Designing an antibody against a ubiquitin-like protein

A phenylalanine sits at the very end of the target chain, a large aromatic side chain just beyond two glycines. The target is a ubiquitin-like domain-containing protein from Stramenopiles, and the binder is an antibody Fv. Every structure and outcome here is a prediction, with no binding experiment behind it.

Target sequence: MQNHSQLRSTMSDETPNDAANAGGEKKAEAITIRVKDQSGEETFFKVKPNTKMEKIFSAYAQRKGVPVSALRFLLDGTRISGDQTPKMLELEDQDQIDCALEQVGGF

Starting antibody: VH: QVQLQQWGAGLLKPSETLSLTCAVYGGSFSWVTLSWIRQPPGKGLEWIGEILDGRETNYNPSLKSRVTMSVDTSKNQFSLKVSSVTAADTAVYFCARISKGLDTTAVWGKGTTVTVSS VL: QSVLTQPPSASGTPGQRVSISCSGSSSNIGAKDVWWYQQLPGTAPKLLIFDNNQRPSGVPDRFSGSKSGTSASLAISGLRSEDEADYYCAAWDDSLNAGVFGTGTKVTVL

The predicted pose of the binder on its target:
């Protein structure tokens, strides 16, 4: 009942080799990462721990109708890069990333 | 079409607080930069500060100790306060809204003349 | 010293090409995109160029921008009397954590 206050949007990084790697798949189970914008709206991404964060960033930007270059992504207030992975960042299931507007000039 | 309307007191005495408001019509505060810029008589443009996405503020370091910017999202307005004004704060003050959505736009208010008496 | 330096004036006759330089540093133009504004007398600035060389809708293609290293340039081809205005470059400066406008260039059409 209480999850009705949040708009859910899920992106999944599922690959064809999941079936072929049943035993290995349990070690690399997908986690859900929450991306929260300035309004408090959350978008959910289901990804494997070695998926590059760039994939999440690009999908998020596309959904919001904003160039990915206009956004910055933060973990606990620290900027993270698209070259990192959930494993590198030690992200756990349901962990939150913040998205904010990048300084793009123009004034 | 986005339009900006700005207002505030135009004549101040030294040490007073300058207070200006800018209302945004036809555009939101999401994923935009809201700015204040000033121009002393016969001089160039000086950036005062900005509010990124209605949340994060950045101020000109030379003015930072005296400047506060804020938003009122319920009214689609944002405001500038400059404390302890002097004659050096005499200028035309502009508000602006920058958006990088589908099209890049930069819309400015028409300006408010502020004179600080000597 | 000014962070973004422009020549104080430039002039040309109708039909000529006028170029306006904007000189910065690695902390601003070298790292961030340059925007250009036109300010007609008695009016608010109008966006002319964004992201170094992009024109917003409604800006004629005789206005063009470029950037090399820590310098940027605005060019006005086919100069017209209505181009008589002040022109400002603008960029973010990472060292100051602030927006910066250039010193401004008055273009006169002779």
């Amino acid at each position: 009942m209480q999850n009705h206050s949040q708009l859910r949007s899920t992106m999944s990084d599922e690959t064809p080799n999941d079936a072929a790697n049943a035993g290995g798949e349990k070690k690399a189970e997908a986690i859900t990462i929450r991306v929260k914008d300035q309004s408090g709206e959350e978008t959910f991404f289901k990804v494997k721990p070695n998926t590059k964060m760039e994939k999440i960033f690009s999908a998020y930007a596309q959904r919001k109708g904003v160039p990915v270059s206009a956004l910055r992504f933060l973990l606990d207030g620290t900027r993270i890069s698209g070259d990192q992975t959930p494993k590198m960042l030690e992200l756990e299931d349901q962990d939150q990333i913040d998205c904010a507007l990048e300084q793009v000039g123009g004034f | 079409q986005v339009q900006l309307q700005q207002w505030g007191a135009g004549l101040l005495k030294p040490s007073e607080t300058l207070s200006l408001t800018c209302a945004v019509y036809g555009g939101s505060f999401s994923w935009v930069t809201l700015s204040w810029i000033r121009q002393p008589p016969g001089k160039g443009l000086e950036w005062i500060g900005e509010i990124l996405d209605g949340r994060e503020t950045n101020y000109n370091p030379s003015l930072k100790s005296r400047v506060t910017m804020s938003v009122d999202t319920s009214k689609n307005q944002f405001s500038l306060k400059v404390s302890s004004v002097t004659a050096a704060d005499t200028a035309v003050y502009f508000c602006a809204r920058i958006s990088k959505g589908l099209d890049t736009t930069a819309v400015w208010g028409k300006g408010t003349t502020v004179t600080v008496s000597s | 010293q000014s962070v973004l330096t422009q020549p104080p004036s430039a002039s040309g006759t109708p039909g000529q090409r006028v170029s306006i330089s904007c000189s910065g540093s690695s902390s601003n133009i070298g790292a961030k995109d340059v925007w250009w504004y036109q300010q007609l007398p008695g009016t608010a600035p109008k966006l002319l160029i964004f992201d170094n060389n992009q024109r917003p809708s409604g800006v004629p293609d005789r206005f063009s921008g470029s950037k090399s290293g820590t310098s940027a340039s605005l060019a006005i081809s086919g100069l017209r009397s209505e181009d008589e205005a002040d022109y400002y470059c603008a960029a973010w400066d990472d060292s100051l954590n602030a927006g910066v406008f250039g010193t401004g260039t008055k273009v006169t059409v002779l």

Antibody residues carry H: for the heavy chain or L: for the light chain, and target residues have no prefix. Numbering is sequential along each chain. Each variant is made from, and compared with, the best design so far, called the parent sequence.

At the start, the terminal F107 lies between the antibody chains, among H:W47, H:I98, L:A90, L:W92 and L:F101. Further back along this tail, Q103 hydrogen-bonds to H:E50. On the target's folded body, H:W31 covers a patch around V66 and L71, and H:E56 forms a salt bridge with R72.

Per the model, H:R55N/H:E56A/L:V100D probably impairs recognition of the target severely. Alanine cannot keep the H:E56 salt bridge to R72, and L:V100D puts a charge near the hydrophobic F107, while H:R55 only grazes Q38 to begin with. The variant has no reliable modelled placement, so these possible costs are inferred from the parent sequence alone.

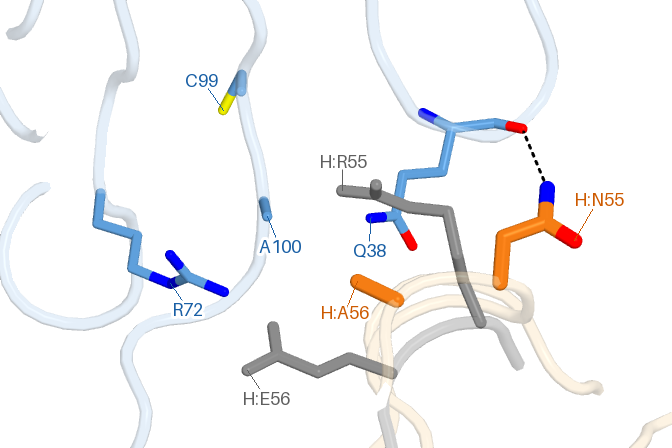
H:R55N and H:E56A near target Q38 and R72, with old side chains in gray, new ones in orange and target residues in blue. Here and below, any dashes link polar atoms that lie close in one sampled model; the text follows the consensus of the predictions, so the two can differ.

For variant H:A96I/H:I98W/L:G99V, predicted affinity decreases relative to the parent sequence. H:I98 originally rests against G106 and F107, and the other two positions border F107. All three substitutions add bulk, which may crowd the tail, although the new complex is too uncertain to show this.

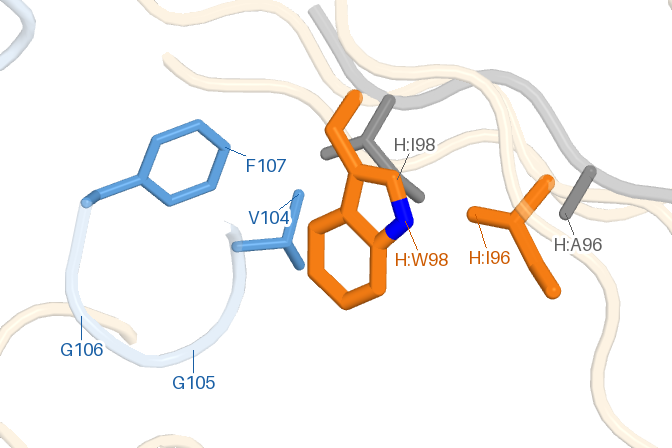
H:I98W and H:A96I beside the target tail from V104 to F107.

The model says L:K32Q/L:W92T weakens the interface. In the parent sequence, the L:W92 ring in CDR-L3 lies against Q103 and F107, while L:K32 in CDR-L1 just brushes Q103. Threonine offers much less surface than tryptophan, a plausible cost, but there is no dependable structure against which to check it.

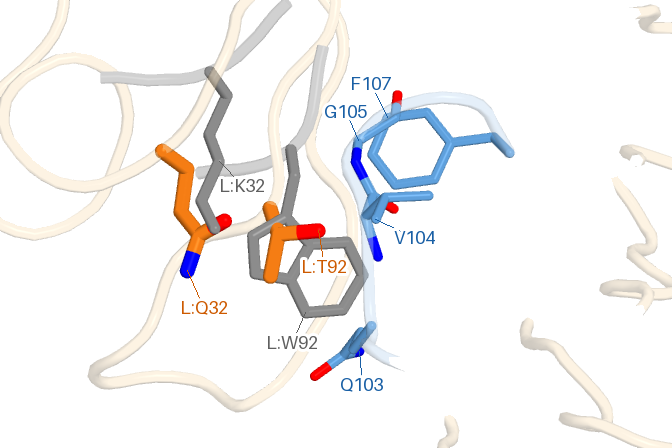
L:W92T and L:K32Q with target Q103, V104, G105 and F107.

The model output for H:W31F/H:D53G/H:G101K is greatly improved binding, and this becomes the parent sequence. In CDR-H1, H:F31 keeps V66 and L71 but trades D37, C99, A100 and L101 for the helix residues Y60 and K64. H:D53G gives up close contact with L101 but removes an acid near D37, perhaps easing repulsion. In CDR-H3, H:K101 reaches V66.

Nearby, H:L102 gains a backbone hydrogen bond with G65, and L:K32 engages V104 and the Q103 backbone. Meanwhile L:W35 loses G105 and L:W92 loses F107. The credit for this rearrangement cannot be assigned to any single substitution.

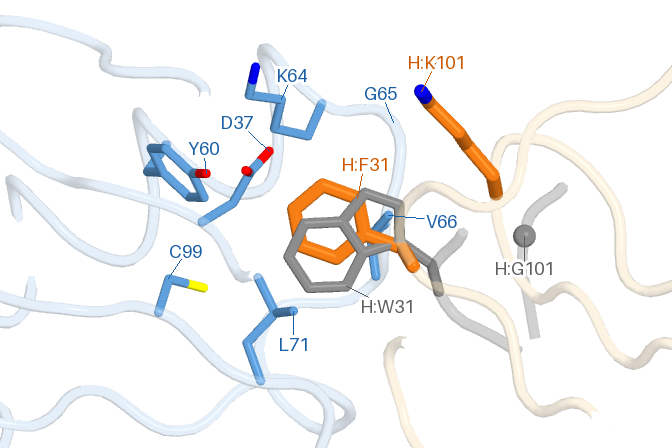
H:W31F and H:G101K among target Y60, K64, V66 and L71.

The bottom line on H:F31H/H:T33P/H:R55S is much poorer predicted binding. Histidine brings a more polar ring to the greasy patch at V66 and L71, proline may distort CDR-H1, and serine is probably too short to replace the H:R55 hydrogen bond to the Q38 backbone. These remain inferences, because the model cannot place the variant reliably.

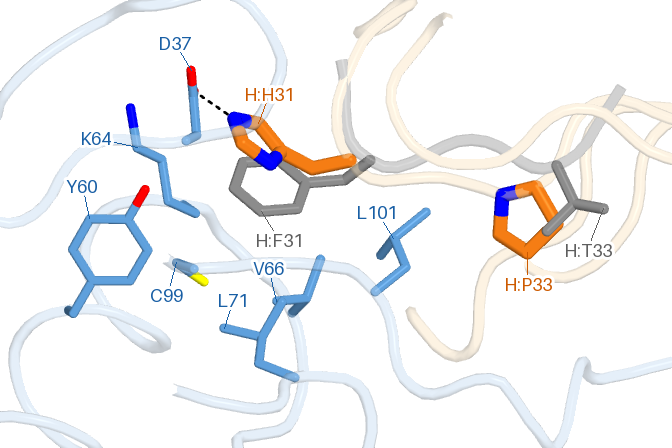
H:F31H and H:T33P with target Y60, V66, L71 and L101.

Per the model, H:D103P/L:D33N/L:V100F probably enhances recognition, and all three substitutions are carried forward. L:N33 turns a marginal contact into a hydrogen bond with V104. That bond joins backbone atoms, so any help from the side chain is presumably indirect, through the position of CDR-L1. H:P103 makes no lasting target contact, and L:F100 only skims F107, as valine does. Elsewhere, H:K100 gains L101 and H:L102 gains P67, possibly because proline shapes CDR-H3.

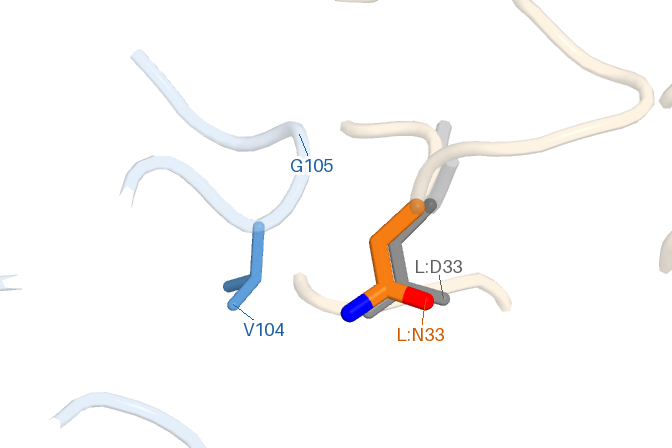
L:D33N next to target V104 and G105.

For variant H:G53Q/L:N33L/L:A91L, computed affinity falls far below that of the parent sequence. Glutamine adds bulk near Q38 and L101, and L:A91L does so near G105 and F107. L:N33L may disturb the loop geometry behind the backbone bond to V104. No trustworthy complex emerges to distinguish these possibilities.

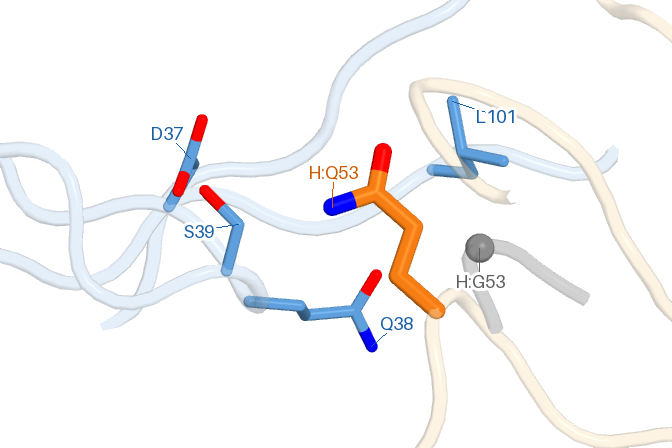
H:G53Q near target D37, Q38, S39 and L101.

The model says H:K100M/L:G99W weakens the interface. Methionine contacts A70 and L101 just as lysine does, and L:W99 adds packing against G106 and F107. However, H:E50 and L:K32 lose their hydrogen bonds to Q103, and H:L52 moves from L101 to Q103. The tryptophan may displace the tail, buying packing at the expense of polar contacts.

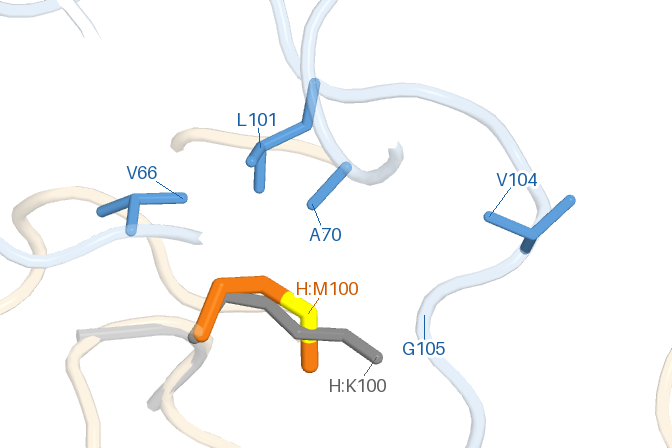
H:K100M with target A70, L101 and V104.

The model output for H:E50Y/L:K32F is strongly impaired binding. H:Y50 still hydrogen-bonds to Q103 and also meets F107, while L:F32 lies against Q103 and V104 without lysine's hydrogen bond. The tail backbone gains bonds to H:S35 and H:K100 but loses its bond to L:Y37, and H:L102 lets go of G65 and P67. Rings that look comfortable locally may be shifting the wider fit.

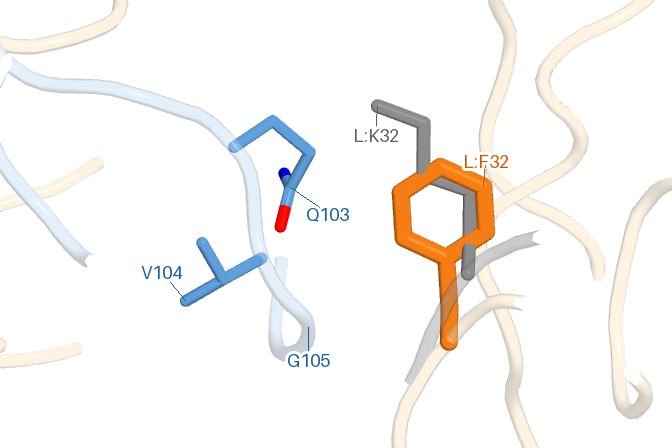
L:K32F beside target Q103, V104 and G105.

The bottom line on H:E56R/H:L102G is far poorer modelled binding. In CDR-H2, the salt bridge to R72 gives way to a positive charge close to that arginine, which should repel it. H:G102 keeps the backbone bond to G65 but has no side chain to lay against P67. Either loss could matter.

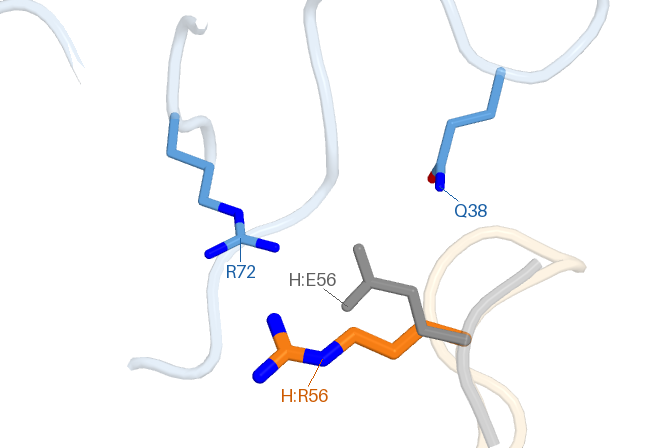
H:E56R with target Q38 and R72.

Per the model, H:E50L/H:G53A/L:A90P probably impairs recognition greatly. Leucine cannot supply the hydrogen bond to Q103, alanine now presses against Q38, and proline retains the contact with F107. The tail's end gains heavy-chain contacts, but H:L102 loses G65 and P67, and L:N33 loses V104. A closer grip on the tip apparently fails to make up for losses elsewhere.

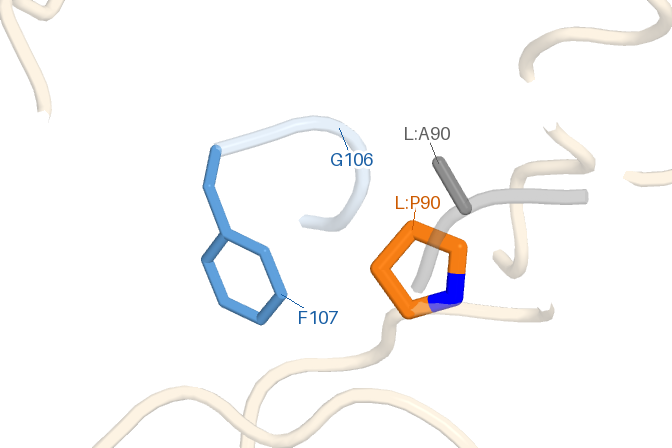
L:A90P next to target G106 and F107.

For variant H:S30N/H:E50T/H:E56Y, expected affinity decreases relative to the parent sequence. H:N30 makes a new hydrogen bond to D37, but H:T50 loses the bond to Q103, and neutral H:Y56 only grazes R72. The F107 backbone switches from L:Y37 to H:T33 and H:S35, while CDR-L1 releases V104. The new bonds seem a poor exchange for those given up.

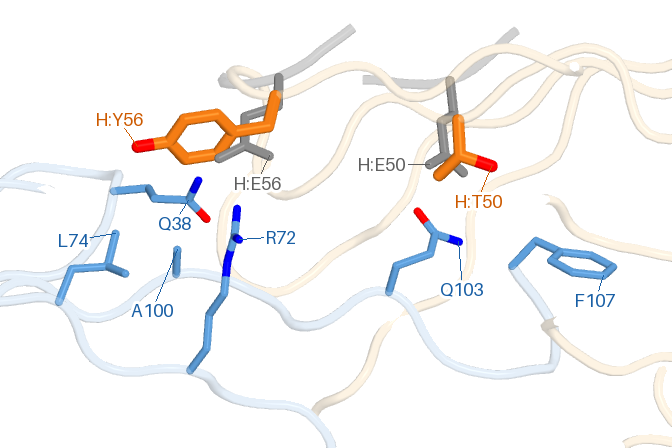
H:E56Y and H:E50T with target Q38, R72, Q103 and F107.

The model says H:G53E/H:L102N weakens the interface sharply. Glutamate reaches Q38 and L101 but brings its negative charge close to D37. Polar H:N102 keeps neither leucine's contact with P67 nor the backbone bond to G65, and L:W92 loses G105. Charge repulsion and a loosened CDR-H3 are both reasonable explanations.

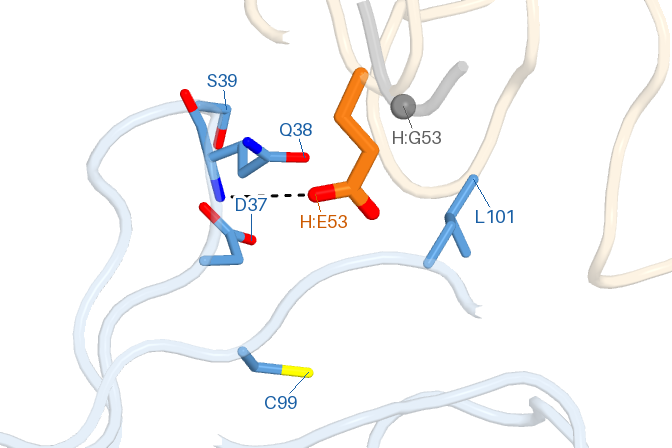
H:G53E near target D37, Q38 and L101.

The model output for H:K100Y/H:T104M is improved binding, making this the new parent sequence. H:Y100 keeps A70 and L101 and adds V104, so its broad ring spans the target's body and tail. H:L52 also gains E102 and Q103. H:M104, like the threonine before it, has no persistent target contact. Tyrosine is the easier explanation, but neither substitution is tested alone.

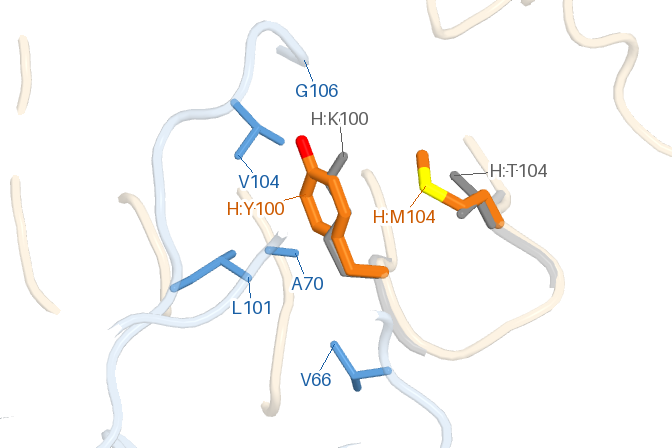
H:K100Y and H:T104M with target A70, L101 and V104.

The bottom line on H:V32L/H:L102H/L:F100E is much poorer computed binding. H:L32 stays at the fringe of L101. H:H102 preserves the G65 backbone bond but loses P67, and L:W92 loses G105. L:E100 only brushes F107, yet a charge in those hydrophobic surroundings may be costly, as suspected for L:V100D.

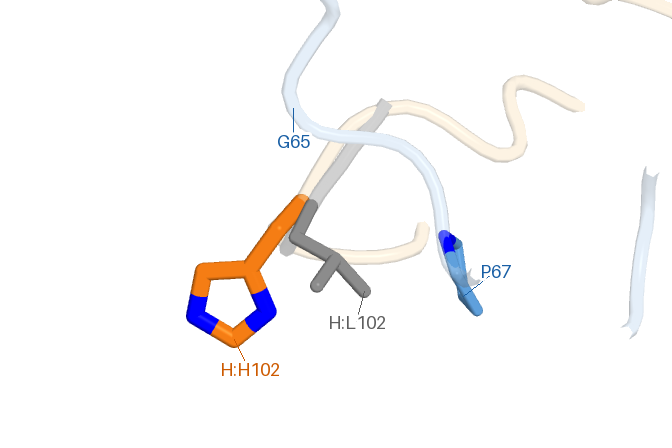
H:L102H beside target G65 and P67.

Per the model, H:T33I/H:N58H/L:D51N probably leaves recognition about the same, and the substitutions are not kept. H:I33 comes near Q103 and G106 as well as L101, but all only glancingly. The other two positions have no stable target contact before or after, which fits the lack of effect.

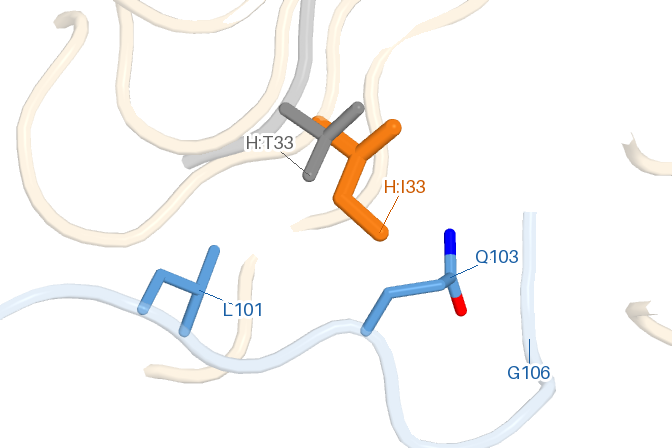
H:T33I with target L101, Q103 and G106.

For variant H:Y100L/L:F100V, predicted affinity decreases relative to the parent sequence. Leucine holds L101 but loses A70 and V104, and H:L52 loses E102. The restored L:V100 remains in faint contact with F107. Hydrophobicity alone seems insufficient at H:100, where the reach of a ring may matter, although the light-chain reversion could contribute.

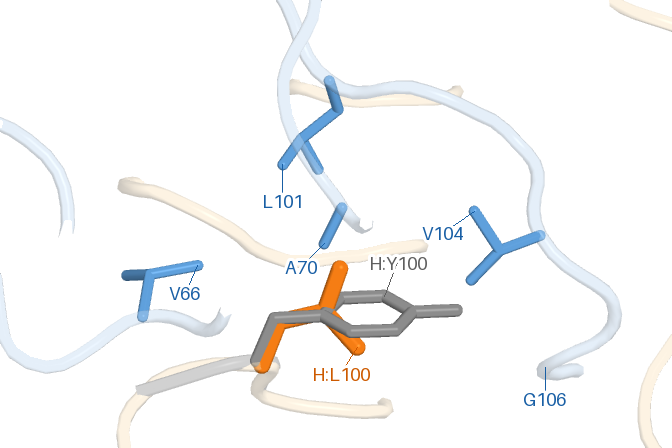
H:Y100L among target A70, L101 and V104.

The model says H:T57R/H:N58H leaves the interface about as strong, so the parent sequence stands. Neither CDR-H2 position engages the target consistently with its old or new side chain, even though H:E56 is just next door.

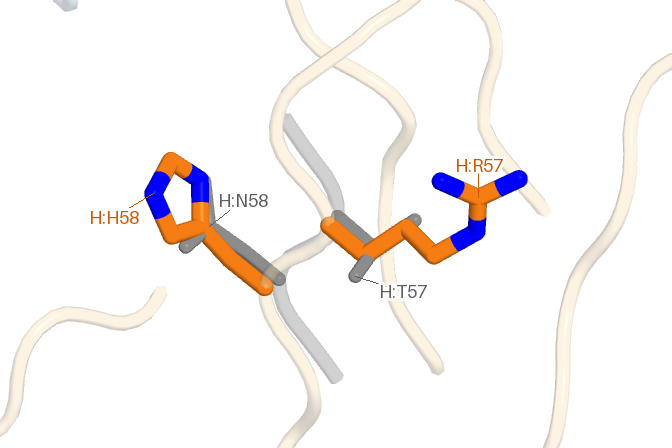
H:N58H and H:T57R, with no target residue close enough to draw.

The best design overall carries H:W31F/H:D53G/H:K100Y/H:G101K/H:D103P/H:T104M and L:D33N/L:V100F. It is predicted to bind far better than the starting antibody, and its interface is modelled with confidence.

Final antibody: VH: QVQLQQWGAGLLKPSETLSLTCAVYGGSFSFVTLSWIRQPPGKGLEWIGEILGGRETNYNPSLKSRVTMSVDTSKNQFSLKVSSVTAADTAVYFCARISYKLPMTAVWGKGTTVTVSS VL: QSVLTQPPSASGTPGQRVSISCSGSSSNIGAKNVWWYQQLPGTAPKLLIFDNNQRPSGVPDRFSGSKSGTSASLAISGLRSEDEADYYCAAWDDSLNAGFFGTGTKVTVL

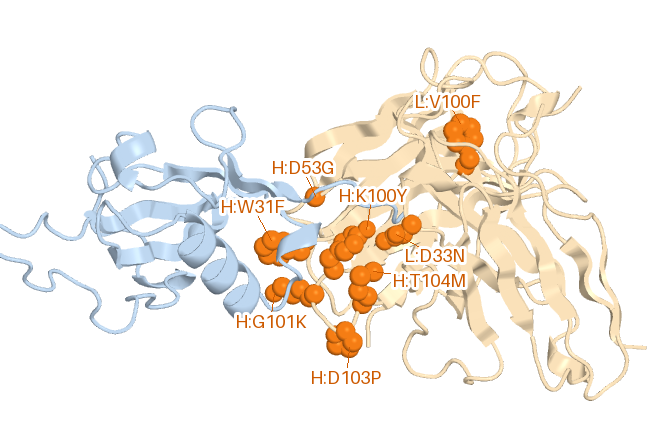
The whole final complex, with the target in pale blue, the binder in pale orange and side chains that differ from the start as orange spheres.

The predictions favor a binder that holds the target's tail and folded body together. Around F107, they favor the hydrophobic lining of H:W47, H:I98, L:A90 and L:F101, with L:W35 and L:W92 alongside the preceding glycines. Further back, they favor hydrogen bonds to Q103 from H:E50 and L:K32, a nonpolar H:L52 along L101 to Q103, and an aromatic H:Y100 linking A70, L101 and V104.

On the body, the favored partners are a nonpolar ring at H:31 against K64, V66 and L71, an acid at H:56 facing R72, and a long hydrogen-bond donor at H:55 for Q38. Leucine suits H:102, where it covers P67 while its backbone pairs with G65. Glycine is preferred at H:53, since every variant that replaces it fares much worse.

The predictions argue against like charges beside R72 or D37, acids at L:100, extra bulk at L:99 and its neighbors around F107, and new contacts at the tail's tip that cost those with Q103, V104 or P67. Because every variant changes several residues at once, each of these preferences is an inference from combinations.